Mutations in an antibody Fv directed at a sigma-70 region 2 domain

The site poses a mixed chemical problem: aromatic and aliphatic side chains share a largely helical surface with arginines and serines, so a binder must cover nonpolar groups without stranding polar ones. The target is an RNA polymerase sigma-70 region 2 domain-containing protein from an unclassified Mesorhizobium. All structures and binding outcomes here are computed, not measured.

Target sequence: MEVMLREQISIRQIAHTAADECCDVTDPRLIAALRFIARSYRAQSVEAADDLVELTLRTAIQEVDRQPQEISLFSWLSAIMARYRK

Starting Fv: VH: EVQLVQSGAEVKKPGESLKISCKGSGYTDTFFFVGWVRQMPGKGLEWMGFIFLGNSITNYAPSFQGQVTISADKSISTAYLQWSSLKASDTAMYYCARIRVTDTATYLDSWGQGTLVTVSS VL: DIQMTQSPSSLSASVGDRVTITCRASQSISSWLAWYQQKPGKAPKLLIYAASSLHSGVPSRFSGSGSGTDFTLTISSLQPEDFATYYCQQTYMFPFTFGQGTKVEIK

Binder residues carry H: (heavy chain) or L: (light chain) and are numbered sequentially along each chain; unprefixed residues belong to the target. Each variant is compared with the parent, the best design so far.

1. L:F94M replaces a CDR-L3 ring that lies against Phe36, Arg39 and Ser40. Predicted binding is essentially unchanged, and the parent stays. Methionine keeps these partners and adds packing and a backbone hydrogen bond with Ala43, so a flexible nonpolar chain apparently substitutes for the ring.

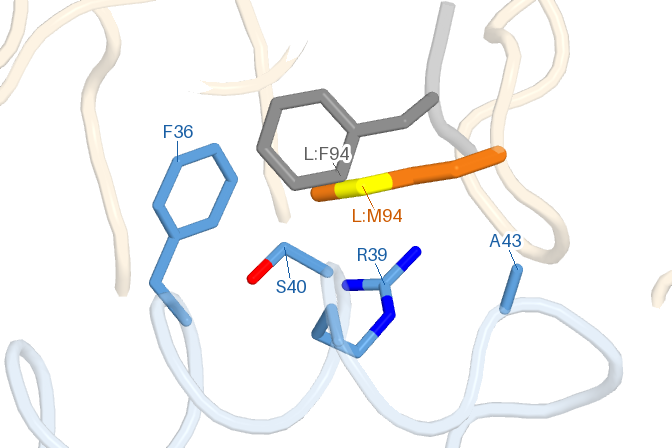
L:F94M beside Phe36, Arg39, Ser40 and Ala43, with the old side chain gray, the new one orange and target residues blue. Throughout, dashed lines are the polar contacts of just the one model drawn; the discussion ignores those that don't recur across predictions.

2. H:T30P changes a CDR-H1 residue with no steady contact, and H:T106S a CDR-H3 residue touching Phe36. The variant is predicted to outperform the parent, and both mutations are carried forward. H:Pro30 meets Cys22, while H:Ser106 keeps Phe36 and hydrogen-bonds to Arg39. Either could account for the gain.

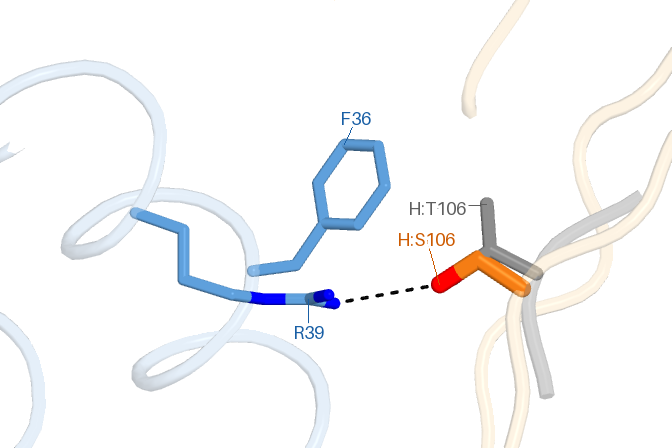
H:T106S with Phe36 and Arg39.

3. H:F33W enlarges a CDR-H1 ring resting on Ala33, Phe36 and Ile37, and H:S106A removes the hydroxyl bonded to Arg39. The model estimates diminished binding, and both are discarded. Tryptophan keeps the same partners, but alanine loses the bond and only grazes Phe36. That loss, the larger ring or both may be responsible.

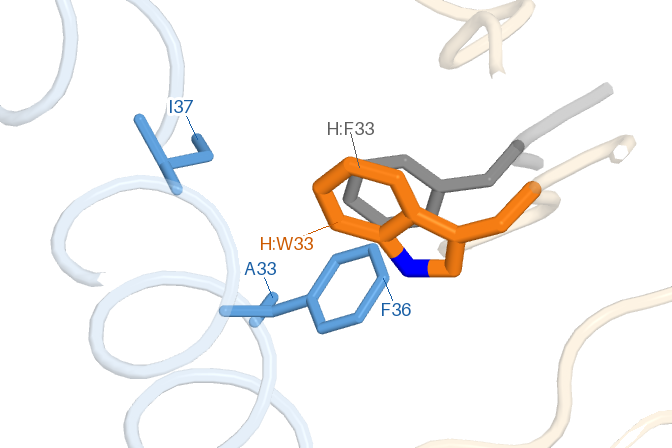
H:F33W with Ala33, Phe36 and Ile37.

4. L:W32I replaces the CDR-L1 indole that lies against Arg39. The computed outcome is flat, so the parent stays. Isoleucine makes no lasting contact, which suggests that the indole contributes little.

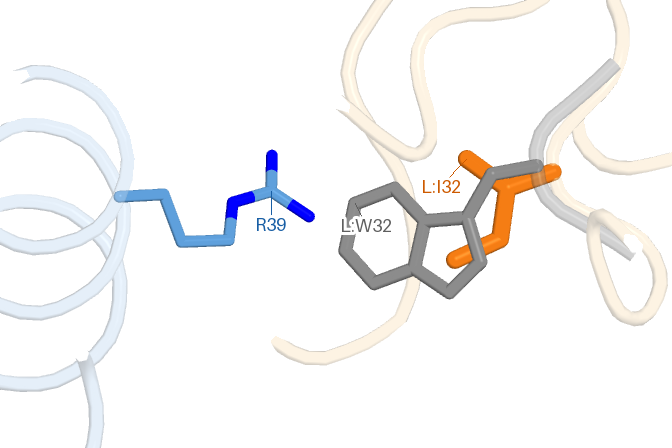
L:W32I with Arg39.

5. H:D103W alters a CDR-H3 residue whose backbone hydrogen-bonds to Arg35. Predicted binding stays about level, and the mutation is not kept. Tryptophan preserves the bond and reaches Gln8, Ile11, Ile31 and Arg35, but H:Pro30 leaves Cys22 and H:Phe31 leaves Cys23. The gains and losses may cancel.

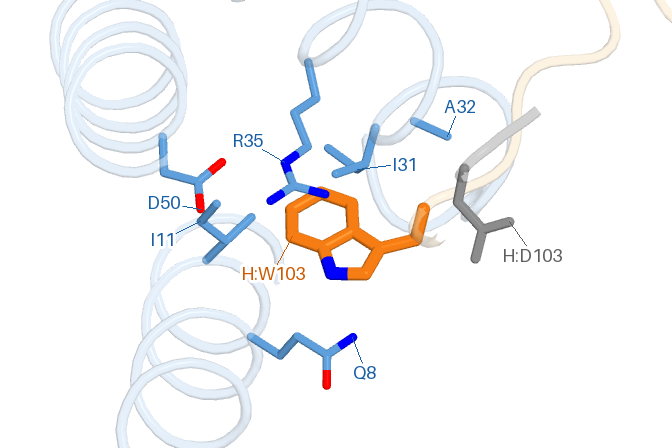
H:D103W with Gln8, Ile11, Ile31, Ala32, Arg35 and Asp50.

6. H:D103S puts a small, neutral side chain at the same position next to Arg35. The variant is modelled on par with the parent, which stays. The backbone bond persists, while H:Pro30 gains Cys23 and H:Ile57 gains Ser78. A main-chain interaction would explain why such different side chains serve equally.

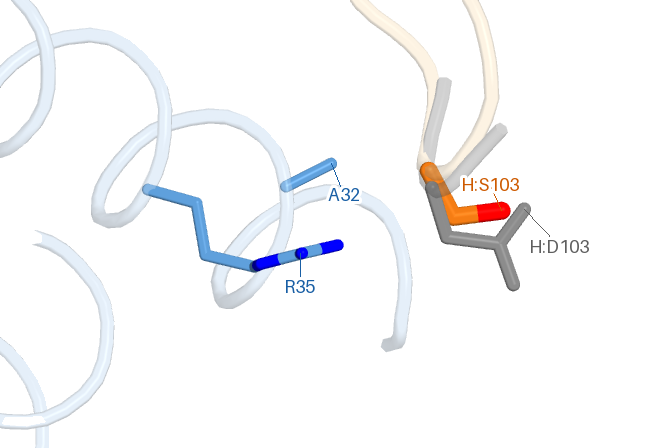
H:D103S with Ala32 and Arg35.

7. H:I57N makes polar a CDR-H2 residue that sits on Ile37. The model estimates weaker binding, and isoleucine is retained. Asparagine touches Ile37 and Tyr41, but the H:Asn55 bond to Ser78 disappears, as do the CDR-H1 contacts with Cys22 and Cys23. An amide is probably a poor partner for this nonpolar spot.

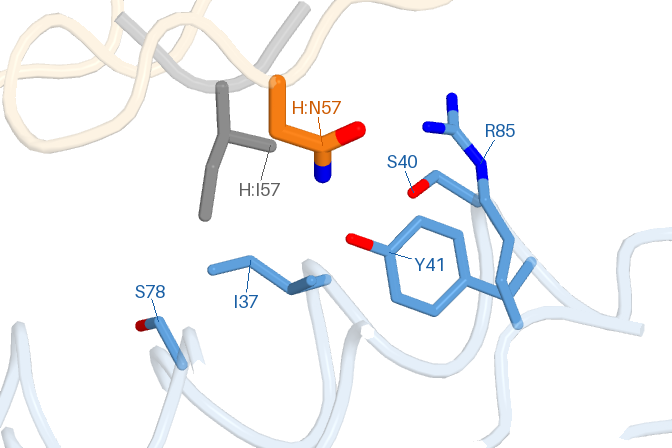
H:I57N with Ile37, Ser40, Tyr41, Ser78 and Arg85.

8. H:N55Y replaces the CDR-H2 amide that hydrogen-bonds to Ser78. The computed outcome is negative, and the mutation is dropped. Tyrosine lies against Phe74 and Ser75, and H:Phe52 gains Ile37, but the Ser78 bond and both cysteine contacts are lost. The bulky ring may shift how the heavy chain sits.

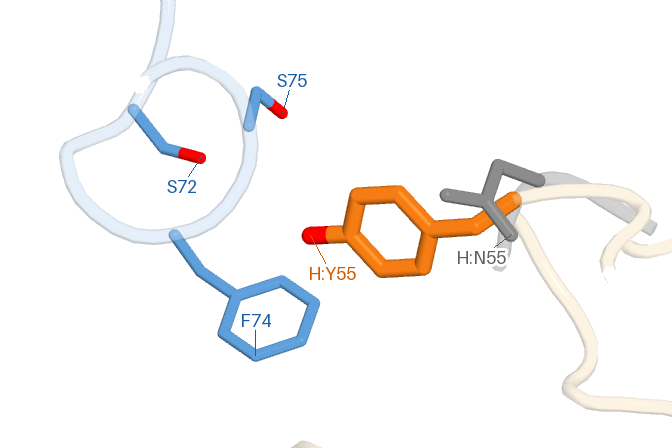
H:N55Y with Ser72, Phe74 and Ser75, the old binder laid onto the new pose.

9. H:N59Q lengthens a CDR-H2 side chain that touches Ser40 and hydrogen-bonds to its backbone. Predicted binding is reduced, so asparagine stays. Glutamine still touches Ser40 but loses the bond, probably because the extra methylene carries the amide out of position.

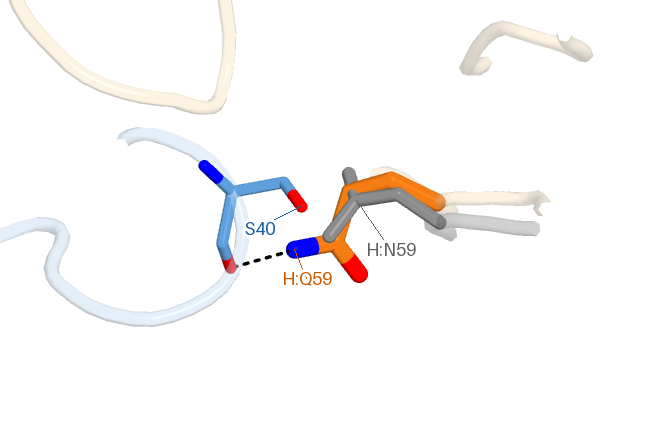
H:N59Q with Ser40.

10. H:F33Y adds a hydroxyl to the ring on Ala33, Phe36 and Ile37, while H:S106A removes the one bonded to Arg39. The variant is predicted to perform far worse than the parent and is discarded. Tyrosine loses Ile37, alanine only brushes Phe36 and Arg39, and both cysteine contacts vanish. Variant 3 shares H:S106A and falls less, suggesting that tyrosine suits this nonpolar patch less well than tryptophan.

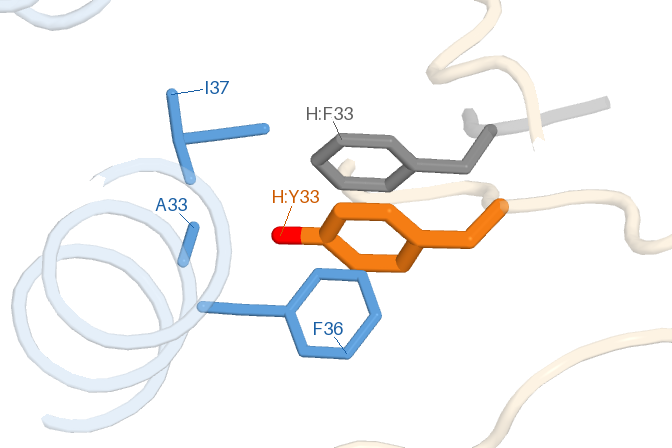
H:F33Y with Ala33, Phe36 and Ile37.

11. L:M93L changes a CDR-L3 residue that contacts Ala43 and Gln44. The model estimates a boost in binding, and this variant becomes the parent. Leucine moves along the target loop to Ser45. Its shorter, branched chain may fit there better, though the contacts alone do not explain the gain.

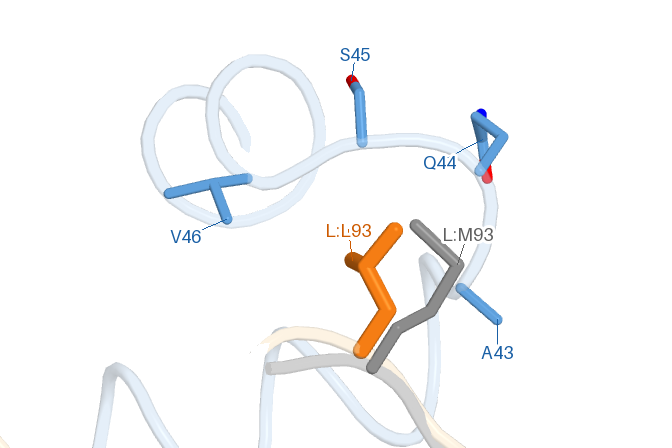
L:M93L with Ala43, Gln44, Ser45 and Val46.

12. H:F52L replaces a CDR-H2 ring that meets Phe74. The computed outcome is positive, and the mutation is carried forward. Leucine keeps Phe74, and H:Pro30 gains Arg29. The smaller side chain may let neighboring CDR-H1 settle closer.

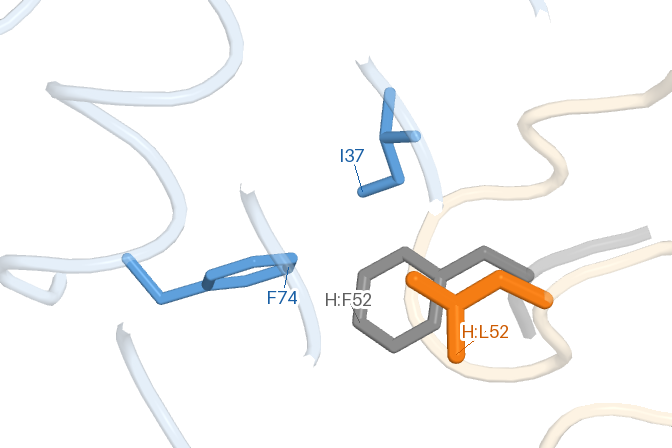
H:F52L with Ile37 and Phe74.

13. L:T91V swaps hydroxyl for methyl in a CDR-L3 residue that now only skims Arg39. Binding is predicted to be about the same, and the parent stays. L:Val91 hydrogen-bonds to Arg39 through its backbone, an interaction also open to threonine, so the hydroxyl seems to matter little.

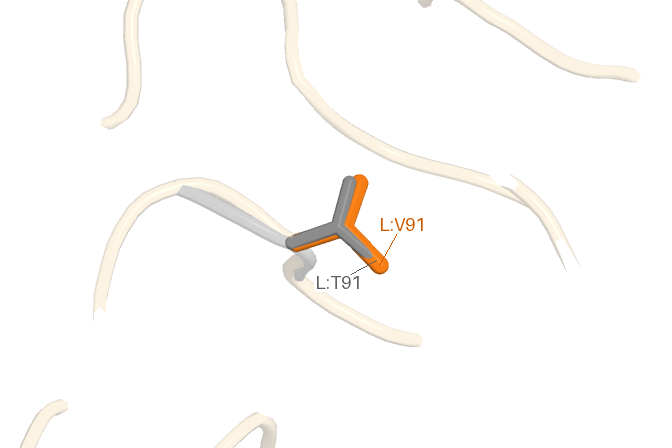
L:T91V, with no target residue close enough to be drawn.

14. H:F33Q replaces the ring on Ala33, Phe36 and Ile37, and H:I57R the other side chain on Ile37. The variant is predicted to perform far below the parent and is discarded. Its placement on the target is too uncertain to assign contacts. Polar groups facing a nonpolar patch are a plausible cause, but the two effects cannot be separated.

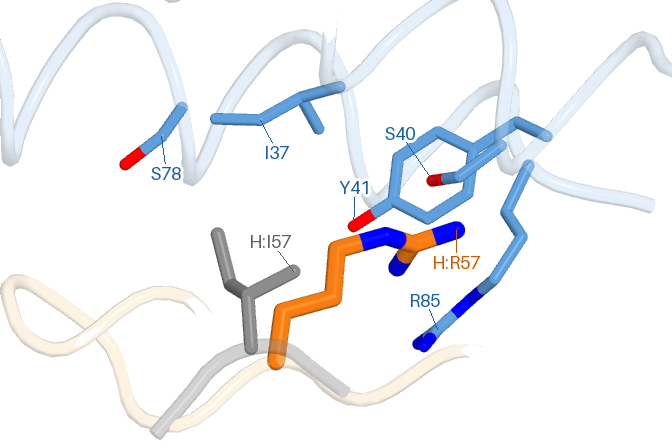
H:I57R with Ile37, Ser40, Tyr41, Ser78 and Arg85, the variant laid onto the parent's pose.

15. L:L93M restores methionine where leucine now touches Ser45 and Val46, and L:F94L replaces the ring on Phe36, Arg39 and Ser40. The model estimates greatly diminished binding, and neither is kept. L:Met93 touches Gln44 and L:Leu94 only Arg39; H:Asn59 loses its Ser40 bond and L:Trp32 leaves Arg39. Undoing an earlier gain probably contributes, and leucine may lack the reach to Phe36 that methionine has in variant 1.

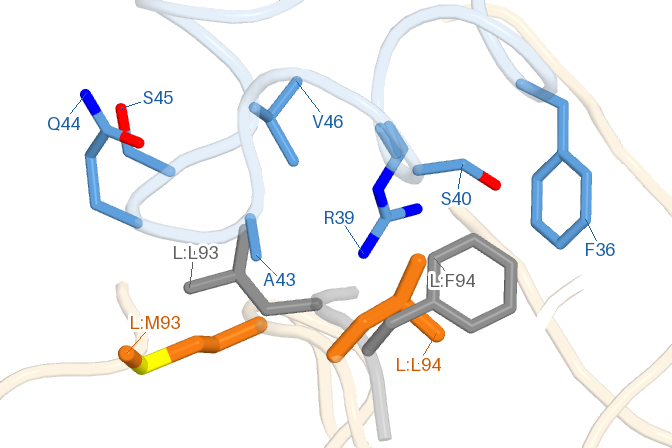
L:F94L and L:L93M with Phe36, Arg39, Ser40 and the Ala43 to Val46 stretch.

16. H:I99S shrinks a CDR-H3 side chain that presses on Phe36. The computed outcome is strongly negative, so isoleucine stays. Serine makes no steady contact, and CDR-H1 loses its packing at Cys22 and Cys23 and between H:Pro30 and Arg29. Salt bridges form from H:Asp29 to Arg29 and from H:Asp103 to Arg35, but apparently cannot offset the lost nonpolar contact.

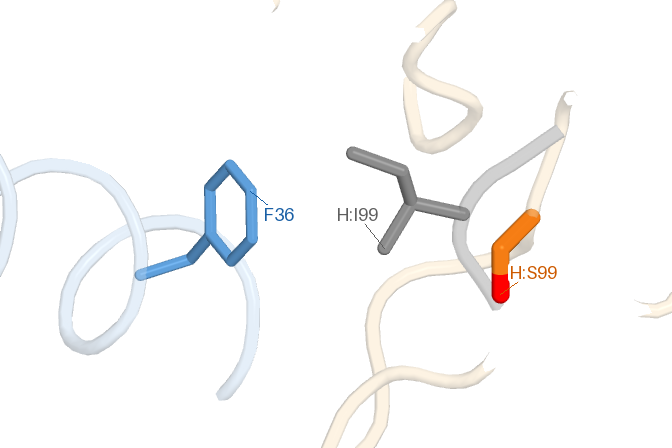
H:I99S with Phe36.

17. L:W32R puts a positive charge in place of the indole on Arg39. Predicted binding is roughly unchanged, and the parent stays. The arginine lies near Arg35 and Arg39, yet like charges bring no evident penalty. As with isoleucine, this fits a permissive, perhaps solvent-exposed position.

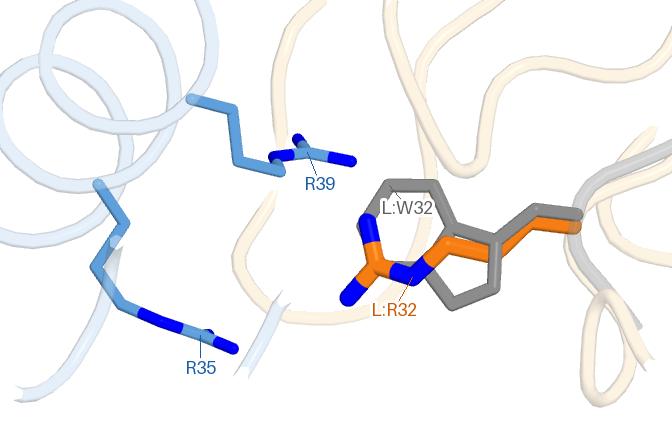
L:W32R with Arg35 and Arg39.

18. L:F94Q substitutes an amide for the ring on Phe36, Arg39 and Ser40. The variant is predicted to perform worse than the parent and is not kept. Glutamine only grazes those residues and Ala43, and H:Asn59 loses its Ser40 bond. Because the similarly sized methionine is tolerated in an earlier parent, nonpolar character probably matters as well as reach.

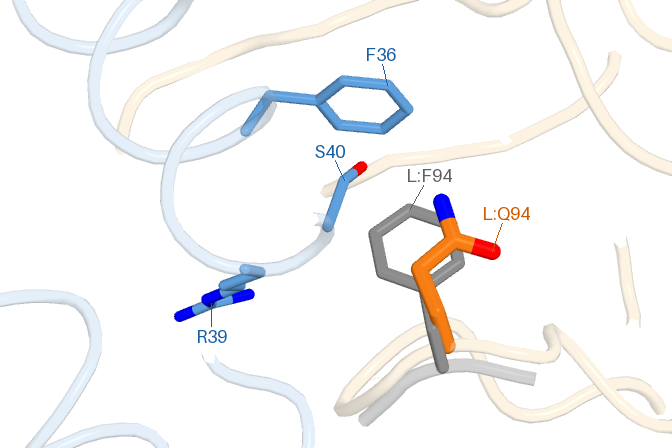
L:F94Q with Phe36, Arg39 and Ser40.

The best design overall is variant 12, which carries H:T30P, H:F52L, H:T106S and L:M93L. It is predicted to bind far better than the starting Fv, with a confidently modelled interface.

Final Fv: VH: EVQLVQSGAEVKKPGESLKISCKGSGYTDPFFFVGWVRQMPGKGLEWMGFILLGNSITNYAPSFQGQVTISADKSISTAYLQWSSLKASDTAMYYCARIRVTDTASYLDSWGQGTLVTVSS VL: DIQMTQSPSSLSASVGDRVTITCRASQSISSWLAWYQQKPGKAPKLLIYAASSLHSGVPSRFSGSGSGTDFTLTISSLQPEDFATYYCQQTYLFPFTFGQGTKVEIK

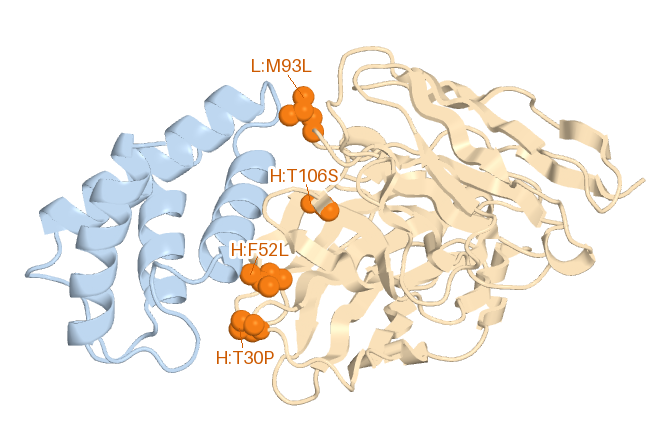
The whole final complex, with the target pale blue, the binder pale orange and side chains that differ from the start as orange spheres.

The predictions favor nonpolar cover of the helix face formed by Ala33, Phe36 and Ile37. Phe36 is its center, surrounded by H:Phe33, H:Phe50, H:Ile99, H:Val101, H:Ser106, L:Phe94 and L:Phe96, although H:Phe50, H:Val101 and L:Phe96 are untested. The model prefers isoleucine at H:99 and H:57, and phenylalanine or methionine at L:94. Every variant that replaces H:Phe33 falls in the predictions, but always with a second mutation.

Around this center, the predictions favor leucine at H:52 against Phe74, leucine at L:93 against Ser45 and Val46, and H:Pro30 together with H:Ser106. H:Phe31 spans the neighboring surface from Cys23 to Phe74. Asparagine is preferred to glutamine at H:59, where it bonds to the Ser40 backbone, and to tyrosine at H:55, although the Ser78 bond is absent from the final model. L:32, L:91 and H:103 tolerate the changes tried, without predicted gain. The predictions argue against polar replacements for the nonpolar side chains on Phe36 and Ile37, and against relying on peripheral packing or salt bridges to make up for lost central contacts.